# An antibody Fv against a bacterial reactive intermediate/imine deaminase

An aspartate lying between prolines is the most distinctive residue of the site considered here, which centres on the N-terminal loop of a bacterial reactive intermediate/imine deaminase.

Target sequence: MTPPKIILVPDLPTANPTYNHAVRLGDTIYVSGQIGIDPTTGELVSGGQIAEYQQALRNLETILQAAGSSLQRVVKTTIYMTDVSQLPALNRIYAGFFPLAPPAKTGVEVSRLAVGAKIEIEAIAAAGE

Starting antibody Fv: VH: EVQLVESGGGLVQPKGSLKLSCAASGFSLKAWQMNWVRQAPGKGLEWVARIYVKSYGYVTYYADSVKDRFTISRDDSQSMLYLQMNNLKTEDTAMYYCVRGTFLYWGQGTSVTVSS VL: DIQMTQSPASLSASVGETVTITCRASGNINNTLAWFQQKQGKSPQLLVYNAETLADGVPSRFSGSGSGTQYSLKINSLQPEDFGSYYCQHIDIYSTTFGGGTKLEIK

Co-folded model of the target and the binder:
């Protein structure tokens, strides 16, 4: 049985000890849900759900790179949004981060997210580049 | 630029008290757990204390060697971290470092000497 | 209650040699291990985190490896600036534990 490996990224906040940035089990990486926190300020970026999504995707990429992976190795995403009416704009942003062979995807509208975030994305990725 | 600047070190007698400060700049302190680490002269690194953020209730943890004598605290509005050290012992003599989160950024340290 | 046993405590080597420093944890730490370098009179600097990932700006002659309870830092082709002290570290929710340190000295 392969033991899990913890992934922590030094340049991303680790203020809440109830989760790690990611956990690797064998060849699979499970990435904690990302919200639009600017890692420099520790605050949600301004600009609403659209701007938050761009930042959350950049944070996801940062974690994957620290785990020895990449966005191209993502096999599944789940997106929790607070305003599904913006889906066409959200899809265009997403396509910029996953321009080739995009992963399996779930999108869902939710009532609220932690810390007042307007969108959150989690991912499962294969290890490696 | 992330910076951590410790102050408040000095010479103090056993059973005395001292309060260390750490001024944080270049990042939002409120987003980060913070630590104190010390190093006795010629010795290795010893973790002293950690404080979490408001969303986790400002929970604190301490090394057994300092528990009930030291108190870590923070003022996020002023970007300050503190270490209140009471009932000091000669073995508390060390350089004290302020350290962010996952230990990427360290201050320069402030020296504490506990001597009769 | 994880204890970290670091070896050797001191090591003499020549420029150009390859050295390995090891750290054993008293229980499985799931790669939550970091390596630090401390030059005399300076604050420690992060070299490796998550057991094997180099921090930004760290030369590629440094590498970390290991899993479970056994971890190593390897320095290939030792340079004059690599002499100093090295520490492994494990972090969990309740505490942080450093290894005892390794002083790397020029032969």
């Amino acid at each position: 049985m392969t033991p899990p490996k913890i992934i922590l990224v030094p340049d991303l906040p680790t203020a809440n000890p109830t989760y790690n940035h990611a956990v690797r089990l064998g060849d699979t990486i499970y990435v904690s849900g990302q919200i639009g926190i600017d890692p420099t300020t520790g605050e949600l970026v301004s600009g609403g759900q659209i701007a938050e999504y761009q930042q959350a995707l950049r944070n996801l990429e940062t974690i994957l790179q620290a785990a020895g992976s990449s966005l191209q190795r993502v096999v599944k995403t789940t997106i929790y949004m607070t305003d599904v009416s913006q889906l066409p704009a959200l899809n265009r942003i997403y396509a910029g981060f996953f321009p080739l062979a995009p992963p399996a995807k779930t999108g869902v509208e939710v009532s609220r997210l932690a810390v007042g975030a307007k969108i959150e994305i989690e991912a499962i990725a294969a290890a490696g580049e | 630029e992330v910076q951590l600047v410790e102050s408040g070190g000095g010479l103090v007698q056993p059973k005395g008290s001292l309060k260390l400060s750490c001024a944080a700049s270049g990042f939002s302190l409120k987003a980060w757990q913070m630590n104190w680490v010390r190093q006795a002269p010629g010795k290795g690194l010893e973790w002293v204390a950690r404080i979490y953020v408001k969303s986790y209730g400002y929970v604190t943890y301490y090394a057994d060697s300092v528990k009930d004598r030291f108190t870590i605290s923070r003022d996020d509005s002023q970007s300050m971290l503190y270490l209140q050290m009471n009932n000091l012992k000669t073995e508390d003599t060390a350089m004290y470092y302020c350290v962010r989160g996952t230990f990427l950024y360290w201050g320069q340290g402030t020296s504490v000497t506990v001597s009769s | 209650d994880i204890q970290m046993t670091q070896s050797p405590a001191s090591l003499s080597a020549s420029v150009g040699e390859t050295v390995t420093i090891t750290c054993r944890a008293s229980g499985n730490i799931n790669n939550t291990l970091a390596w630090f370098q401390q030059k005399q009179g300076k604050s420690p600097q992060l070299l490796v985190y998550n057991a094997e990932t180099l921090a930004d700006g760290v030369p590629s002659r440094f590498s970390g490896s290991g899993s479970g309870t056994q971890y190593s830092l390897k320095i290939n082709s030792l340079q004059p600036e690599d002499f100093g002290s090295y520490y492994c570290q494990h972090i969990d929710i309740y505490s942080t534990t450093f290894g005892g340190g390794t002083k790397l000295e020029i032969k």

Numbering is sequential along each chain, and antibody residues are labelled heavy-chain or light-chain. All structures are predicted, and every effect comes from comparing modelled interfaces rather than from measurement. Each mutant is built on and compared with the best design so far, the incumbent.

## 1. Heavy-chain positions 27 and 31

Replacing heavy-chain phenylalanine 27 to leucine and alanine 31 to valine, both in CDR-H1, leaves predicted affinity essentially unchanged. Position 27 only grazes target Thr40 in either form. The valine keeps the contact with target Pro13, reaches Gly42 and forms a backbone hydrogen bond with Ala15. These additions bring no evident benefit, and the starting design remains the incumbent.

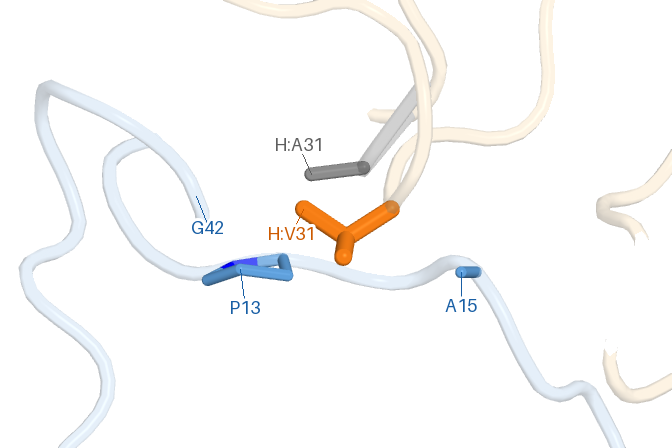
Heavy-chain alanine 31 to valine near target Pro13, Ala15 and Gly42, with the old side chain gray, the new one orange and the target blue. Dashes in these pictures mark polar contacts in a single prediction; the text follows the consensus of the predictions, so the two can differ.

## 2. Heavy-chain 26 and 100, light-chain 30 and 50

The second mutant combines heavy-chain glycine 26 to tyrosine and arginine 100 to glutamate with light-chain asparagine 30 to tyrosine and asparagine 50 to methionine. Computed binding goes down sharply, and the mutant is discarded. Its placement is too uncertain to assign contacts. In the incumbent, heavy-chain Arg100 forms a salt bridge with target Asp11, which a glutamate would probably repel. The light-chain asparagines hydrogen-bond to the target backbone at Ile6 and Leu8, so several losses are possible.

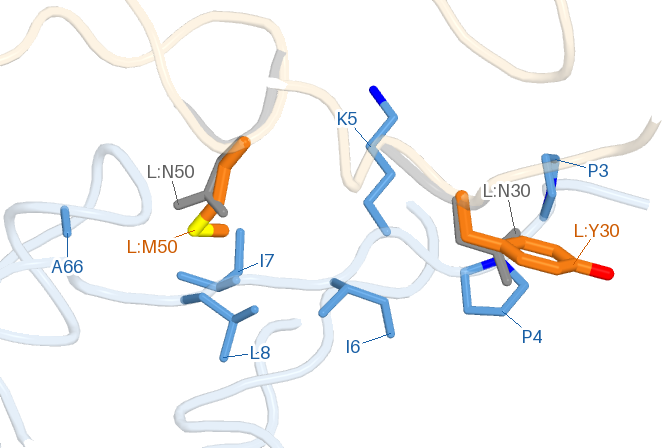
Light-chain asparagine 50 to methionine and asparagine 30 to tyrosine, laid onto the earlier pose beside target Pro3 to Leu8 and Ala66.

## 3. Heavy-chain positions 26 and 32

With heavy-chain glycine 26 to serine and tryptophan 32 to phenylalanine, the antibody is predicted to bind more weakly, and neither replacement is kept. Position 26 stays marginal to target Thr40. The tryptophan in CDR-H1 covers target Asp11, Leu12 and Pro13, whereas phenylalanine reaches only Pro13. Its smaller ring is the likelier cause.

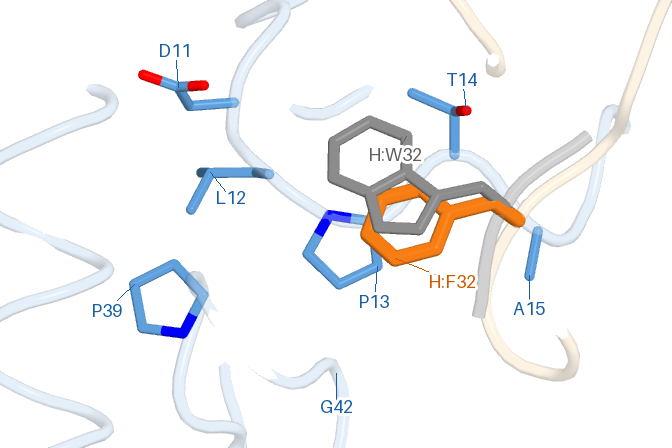
Heavy-chain tryptophan 32 to phenylalanine beside target Asp11 to Ala15, Pro39 and Gly42.

## 4. Heavy-chain 52 and light-chain 32

Heavy-chain tyrosine 52 to valine, paired with light-chain threonine 32 to glutamine, is expected to reduce affinity, so the incumbent stands. The glutamine preserves contact with target Ile6. In CDR-H2, however, valine gives up the tyrosine's contact with target Pro17, and heavy-chain Tyr56 shifts from target Pro17 and Thr18 to Ala15 and Asn16. Aromatic faces pack well against proline rings, and losing that arrangement plausibly explains the decline.

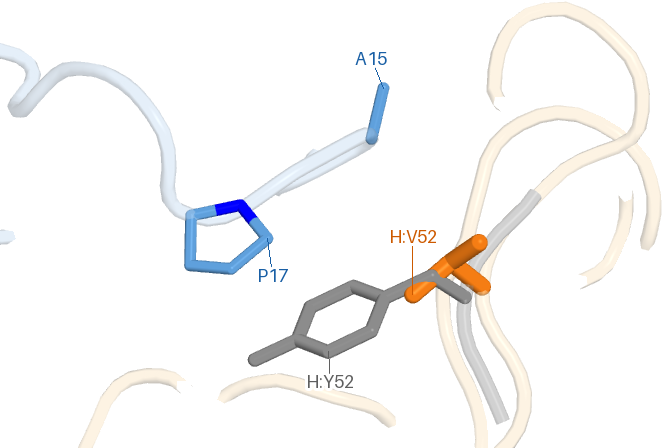
Heavy-chain tyrosine 52 to valine near target Ala15 and Pro17.

## 5. Heavy-chain positions 26 and 104

Predicted affinity holds steady after heavy-chain glycine 26 to leucine and leucine 104 to alanine, and the pair is not adopted. The new leucine finds no stable partner. Alanine in CDR-H3 largely withdraws from target Pro10, while heavy-chain Tyr105 gains a hydrogen bond to target Asp11, perhaps compensating.

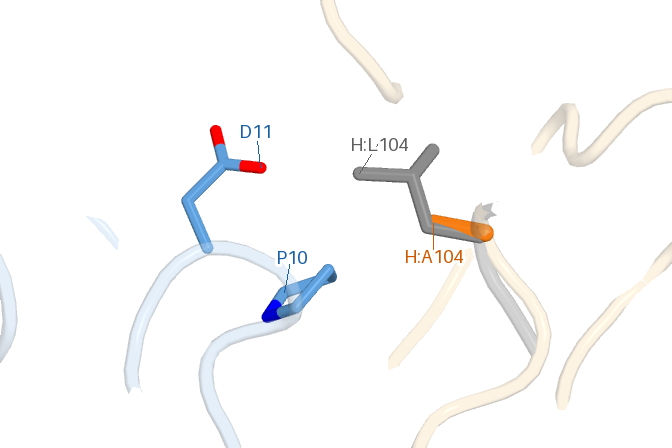
Heavy-chain leucine 104 to alanine near target Pro10 and Asp11.

## 6. Light-chain positions 30 and 32

Two CDR-L1 replacements, light-chain asparagine 30 to isoleucine and threonine 32 to tryptophan, are predicted to weaken binding and are dropped. Isoleucine retains the contact with target Pro4 and the backbone hydrogen bond to Ile6, and now also packs against Ile6. Tryptophan meets Ile6 as threonine does. The contacts do not explain the decline.

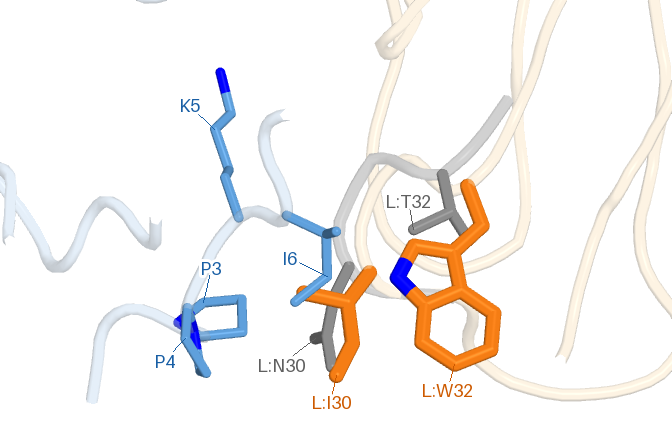
Light-chain asparagine 30 to isoleucine and threonine 32 to tryptophan along target Pro3 to Ile6.

## 7. Heavy-chain positions 28, 32, 33 and 56

This mutant carries heavy-chain serine 28 to threonine, tryptophan 32 to tyrosine, glutamine 33 to isoleucine and tyrosine 56 to asparagine. Predicted affinity falls steeply, and the incumbent stays. No reliable binding geometry emerges, so any explanation is tentative. The replacements shrink the ring over target Asp11 to Pro13 and remove the one over Pro17 and Thr18, which may loosen both patches at once.

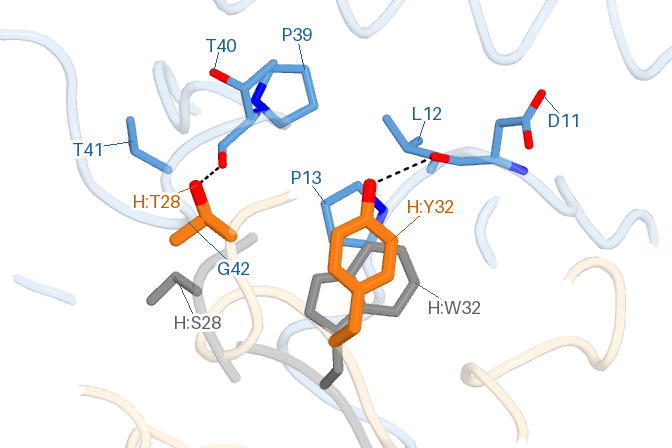
Heavy-chain tryptophan 32 to tyrosine and serine 28 to threonine near target Asp11 to Pro13 and Pro39 to Gly42.

## 8. Position 53 of each chain

Heavy-chain valine 53 to threonine, together with light-chain threonine 53 to arginine, is expected to enhance affinity, and this mutant becomes the incumbent. The heavy-chain threonine resembles valine in shape and keeps its contact with target Ala15, while adding a hydrogen bond to that residue's backbone. In CDR-L2, the long arginine lies against target Ala66 and Gly68 and forms a salt bridge with Glu129. Light-chain Asn50 takes over the hydrogen bond to the target Ala66 backbone. Either replacement could account for the gain.

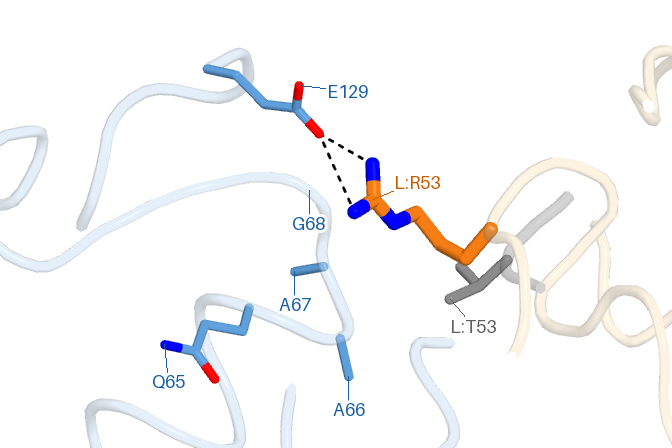
Light-chain threonine 53 to arginine near target Gln65 to Gly68 and Glu129.

## 9. Heavy-chain positions 31 and 32

After heavy-chain alanine 31 to glutamate and tryptophan 32 to asparagine, the antibody is predicted to bind far more weakly, and both are rejected. Glutamate makes the same contacts as the valine tried earlier at position 31. Asparagine, like phenylalanine, retains target Pro13 but loses Asp11 and Leu12. This again suggests a need for the broad indole, although the added negative charge may also contribute.

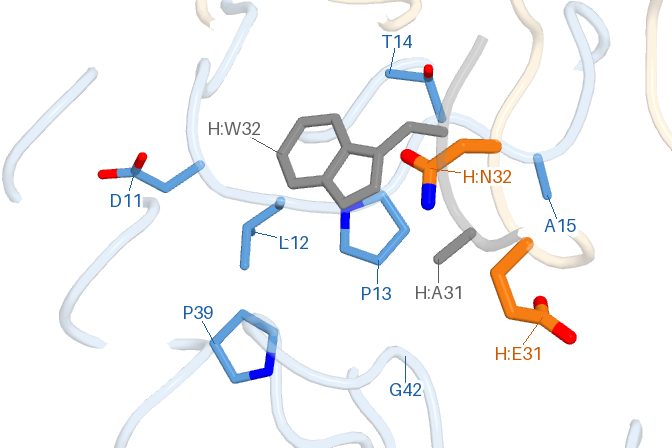
Heavy-chain tryptophan 32 to asparagine and alanine 31 to glutamate beside target Asp11 to Ala15, Pro39 and Gly42.

## 10. Heavy-chain positions 33 and 56

Heavy-chain glutamine 33 to isoleucine and tyrosine 56 to asparagine recur as a pair, and computed binding goes down markedly, leaving the incumbent in place. Isoleucine keeps the glutamine's contact with target Thr14. Asparagine touches target Asn16 and Pro17 but not Thr18, and heavy-chain Thr53 no longer packs against target Ala15. A small amide seems a poor substitute for the ring, though the isoleucine cannot be excluded as a cause.

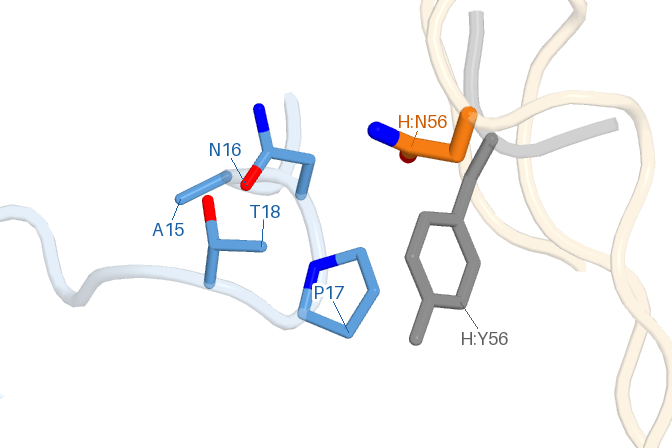
Heavy-chain tyrosine 56 to asparagine beside target Ala15 to Thr18.

## 11. Heavy-chain 28 and light-chain 31

Predicted affinity rises with heavy-chain serine 28 to glycine and light-chain asparagine 31 to glutamate, and both are carried forward. Glycine surrenders the serine's contacts with target Thr41 but keeps a backbone hydrogen bond to Thr40. The glutamate adds a salt bridge to the existing contact with target Lys5, and light-chain Glu52 now pairs with that lysine too. Light-chain Asn30 moves toward target Pro3, and CDR-L1 loses contact with target Ile6. Charge complementarity at the lysine probably outweighs these losses.

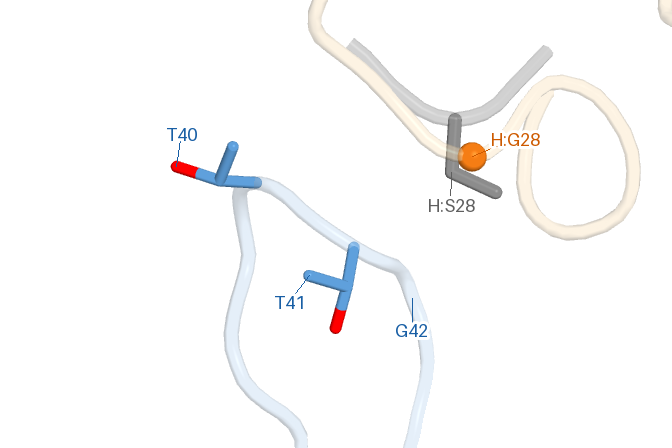
Heavy-chain serine 28 to glycine near target Thr40, Thr41 and Gly42.

## 12. Heavy-chain 52, 56 and 102, light-chain 93

Heavy-chain tyrosine 52 to tryptophan, tyrosine 56 to phenylalanine and threonine 102 to tryptophan accompany light-chain isoleucine 93 to proline. The combination is predicted to strengthen binding and becomes the incumbent. Heavy-chain Trp52 spans target Thr14 to Pro17, where tyrosine meets only Pro17, and heavy-chain Phe56 adds target Asn16 to Pro17 and Thr18. In CDR-H3, tryptophan settles against target Leu8, which threonine merely skims. The light-chain proline maintains contact with target Pro17. Wider aromatic coverage is a reasonable explanation, but no single replacement is isolated.

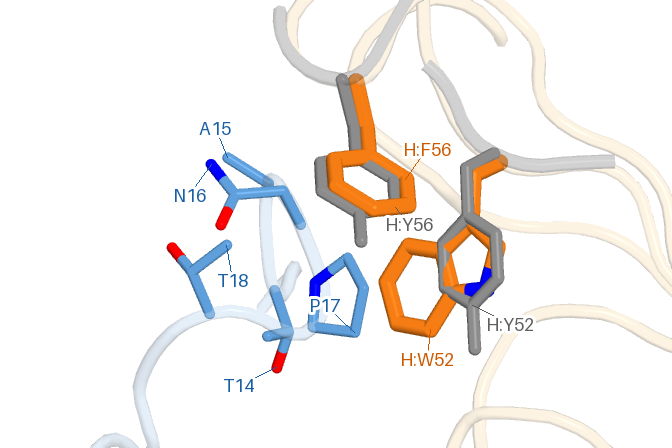
Heavy-chain tyrosine 56 to phenylalanine and tyrosine 52 to tryptophan along target Thr14 to Thr18.

## 13. Light-chain positions 49 and 93

Light-chain tyrosine 49 to tryptophan and proline 93 to leucine are together expected to reduce affinity, and are set aside. The framework tryptophan keeps contact with target Pro10 and Ala66 and gains a hydrogen bond to the Leu8 backbone, while leucine still meets target Pro17. Nothing in these contacts accounts for the result, though losing the proline may make CDR-L3 more flexible.

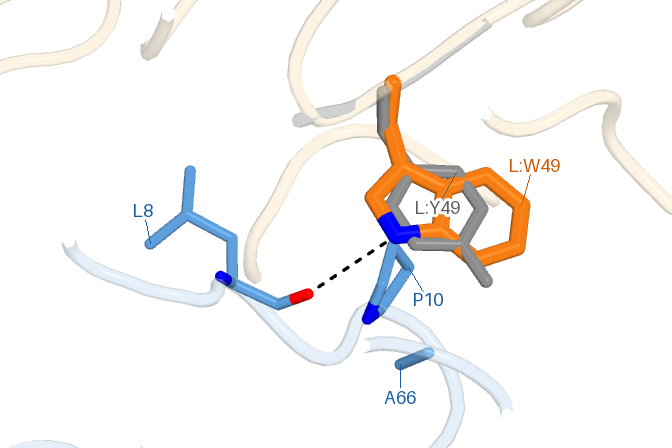
Light-chain tyrosine 49 to tryptophan near target Leu8, Pro10 and Ala66.

## 14. Heavy-chain 26 and light-chain 91

Heavy-chain glycine 26 to alanine with light-chain isoleucine 91 to valine makes little difference to computed binding, and the incumbent is retained. Position 26 again sits at the fringe, by target Thr40. The shorter valine in CDR-L3 nearly loses target Leu8, perhaps at little cost because heavy-chain Trp102 also covers it.

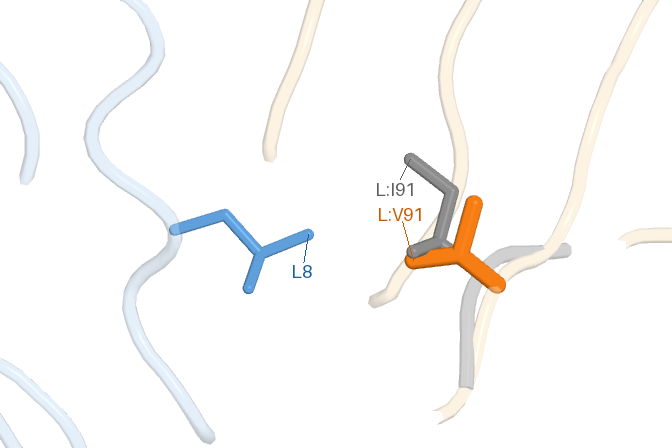
Light-chain isoleucine 91 to valine beside target Leu8.

## 15. Heavy-chain positions 27 and 56

The mutant with heavy-chain phenylalanine 27 to isoleucine and phenylalanine 56 to glutamate is predicted to bind much more weakly and is not kept. Isoleucine gains contact with target Thr40. Glutamate hydrogen-bonds to target Asn16 and touches Pro17 but, like asparagine, misses Thr18. Heavy-chain Trp52, Thr53 and Ser55 all lose interactions with target Ala15, suggesting that a ring at position 56 helps seat the whole of CDR-H2.

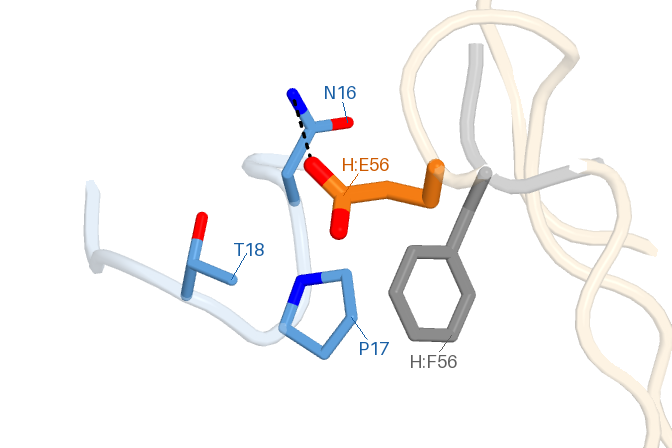
Heavy-chain phenylalanine 56 to glutamate near target Asn16, Pro17 and Thr18.

## What the target asks of a binder

The best design is mutant 12, which also carries the replacements of mutants 8 and 11. It is predicted to bind far more tightly than the starting Fv, through a confidently modelled interface.

Final sequence: VH: EVQLVESGGGLVQPKGSLKLSCAASGFGLKAWQMNWVRQAPGKGLEWVARIWTKSFGYVTYYADSVKDRFTISRDDSQSMLYLQMNNLKTEDTAMYYCVRGWFLYWGQGTSVTVSS VL: DIQMTQSPASLSASVGETVTITCRASGNINETLAWFQQKQGKSPQLLVYNAERLADGVPSRFSGSGSGTQYSLKINSLQPEDFGSYYCQHIDPYSTTFGGGTKLEIK

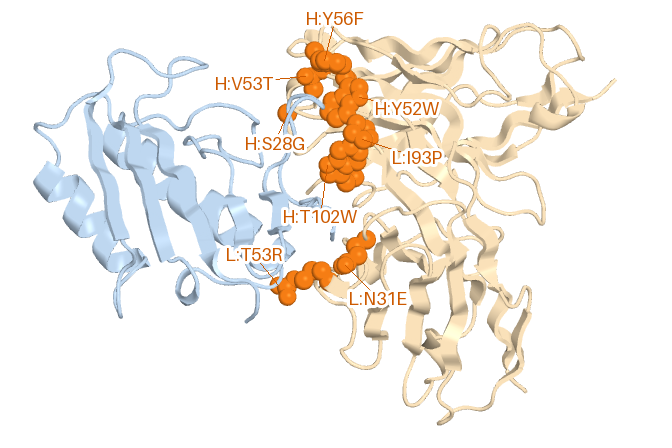
The final complex, with the target pale blue, the antibody pale orange and side chains that differ from the start as orange spheres.

The predictions favor broad aromatic side chains along the target's proline-rich loop: heavy-chain Trp32 over target Leu12 and Pro13, heavy-chain Trp52 and Phe56 over target Thr14 to Thr18, and heavy-chain Trp102 against target Leu8. They also favor complementary charges, with light-chain Glu31 and Glu52 facing target Lys5, light-chain Arg53 facing target Glu129 and heavy-chain Lys30 facing target Glu43. Small polar residues, notably heavy-chain Thr53 and light-chain Asn50, suit the exposed target backbone. Heavy-chain positions 26 and 104 and light-chain position 91 appear more tolerant.

Although these replacements were always tested in combination, the models argue against smaller side chains at heavy-chain 32 and 52, non-aromatic polar ones at heavy-chain 56 and, less certainly, an acid at heavy-chain 100 near target Asp11. Bulk alone is not favored either: the mutants with tryptophan at light-chain 32 or 49 both have lower predicted affinity.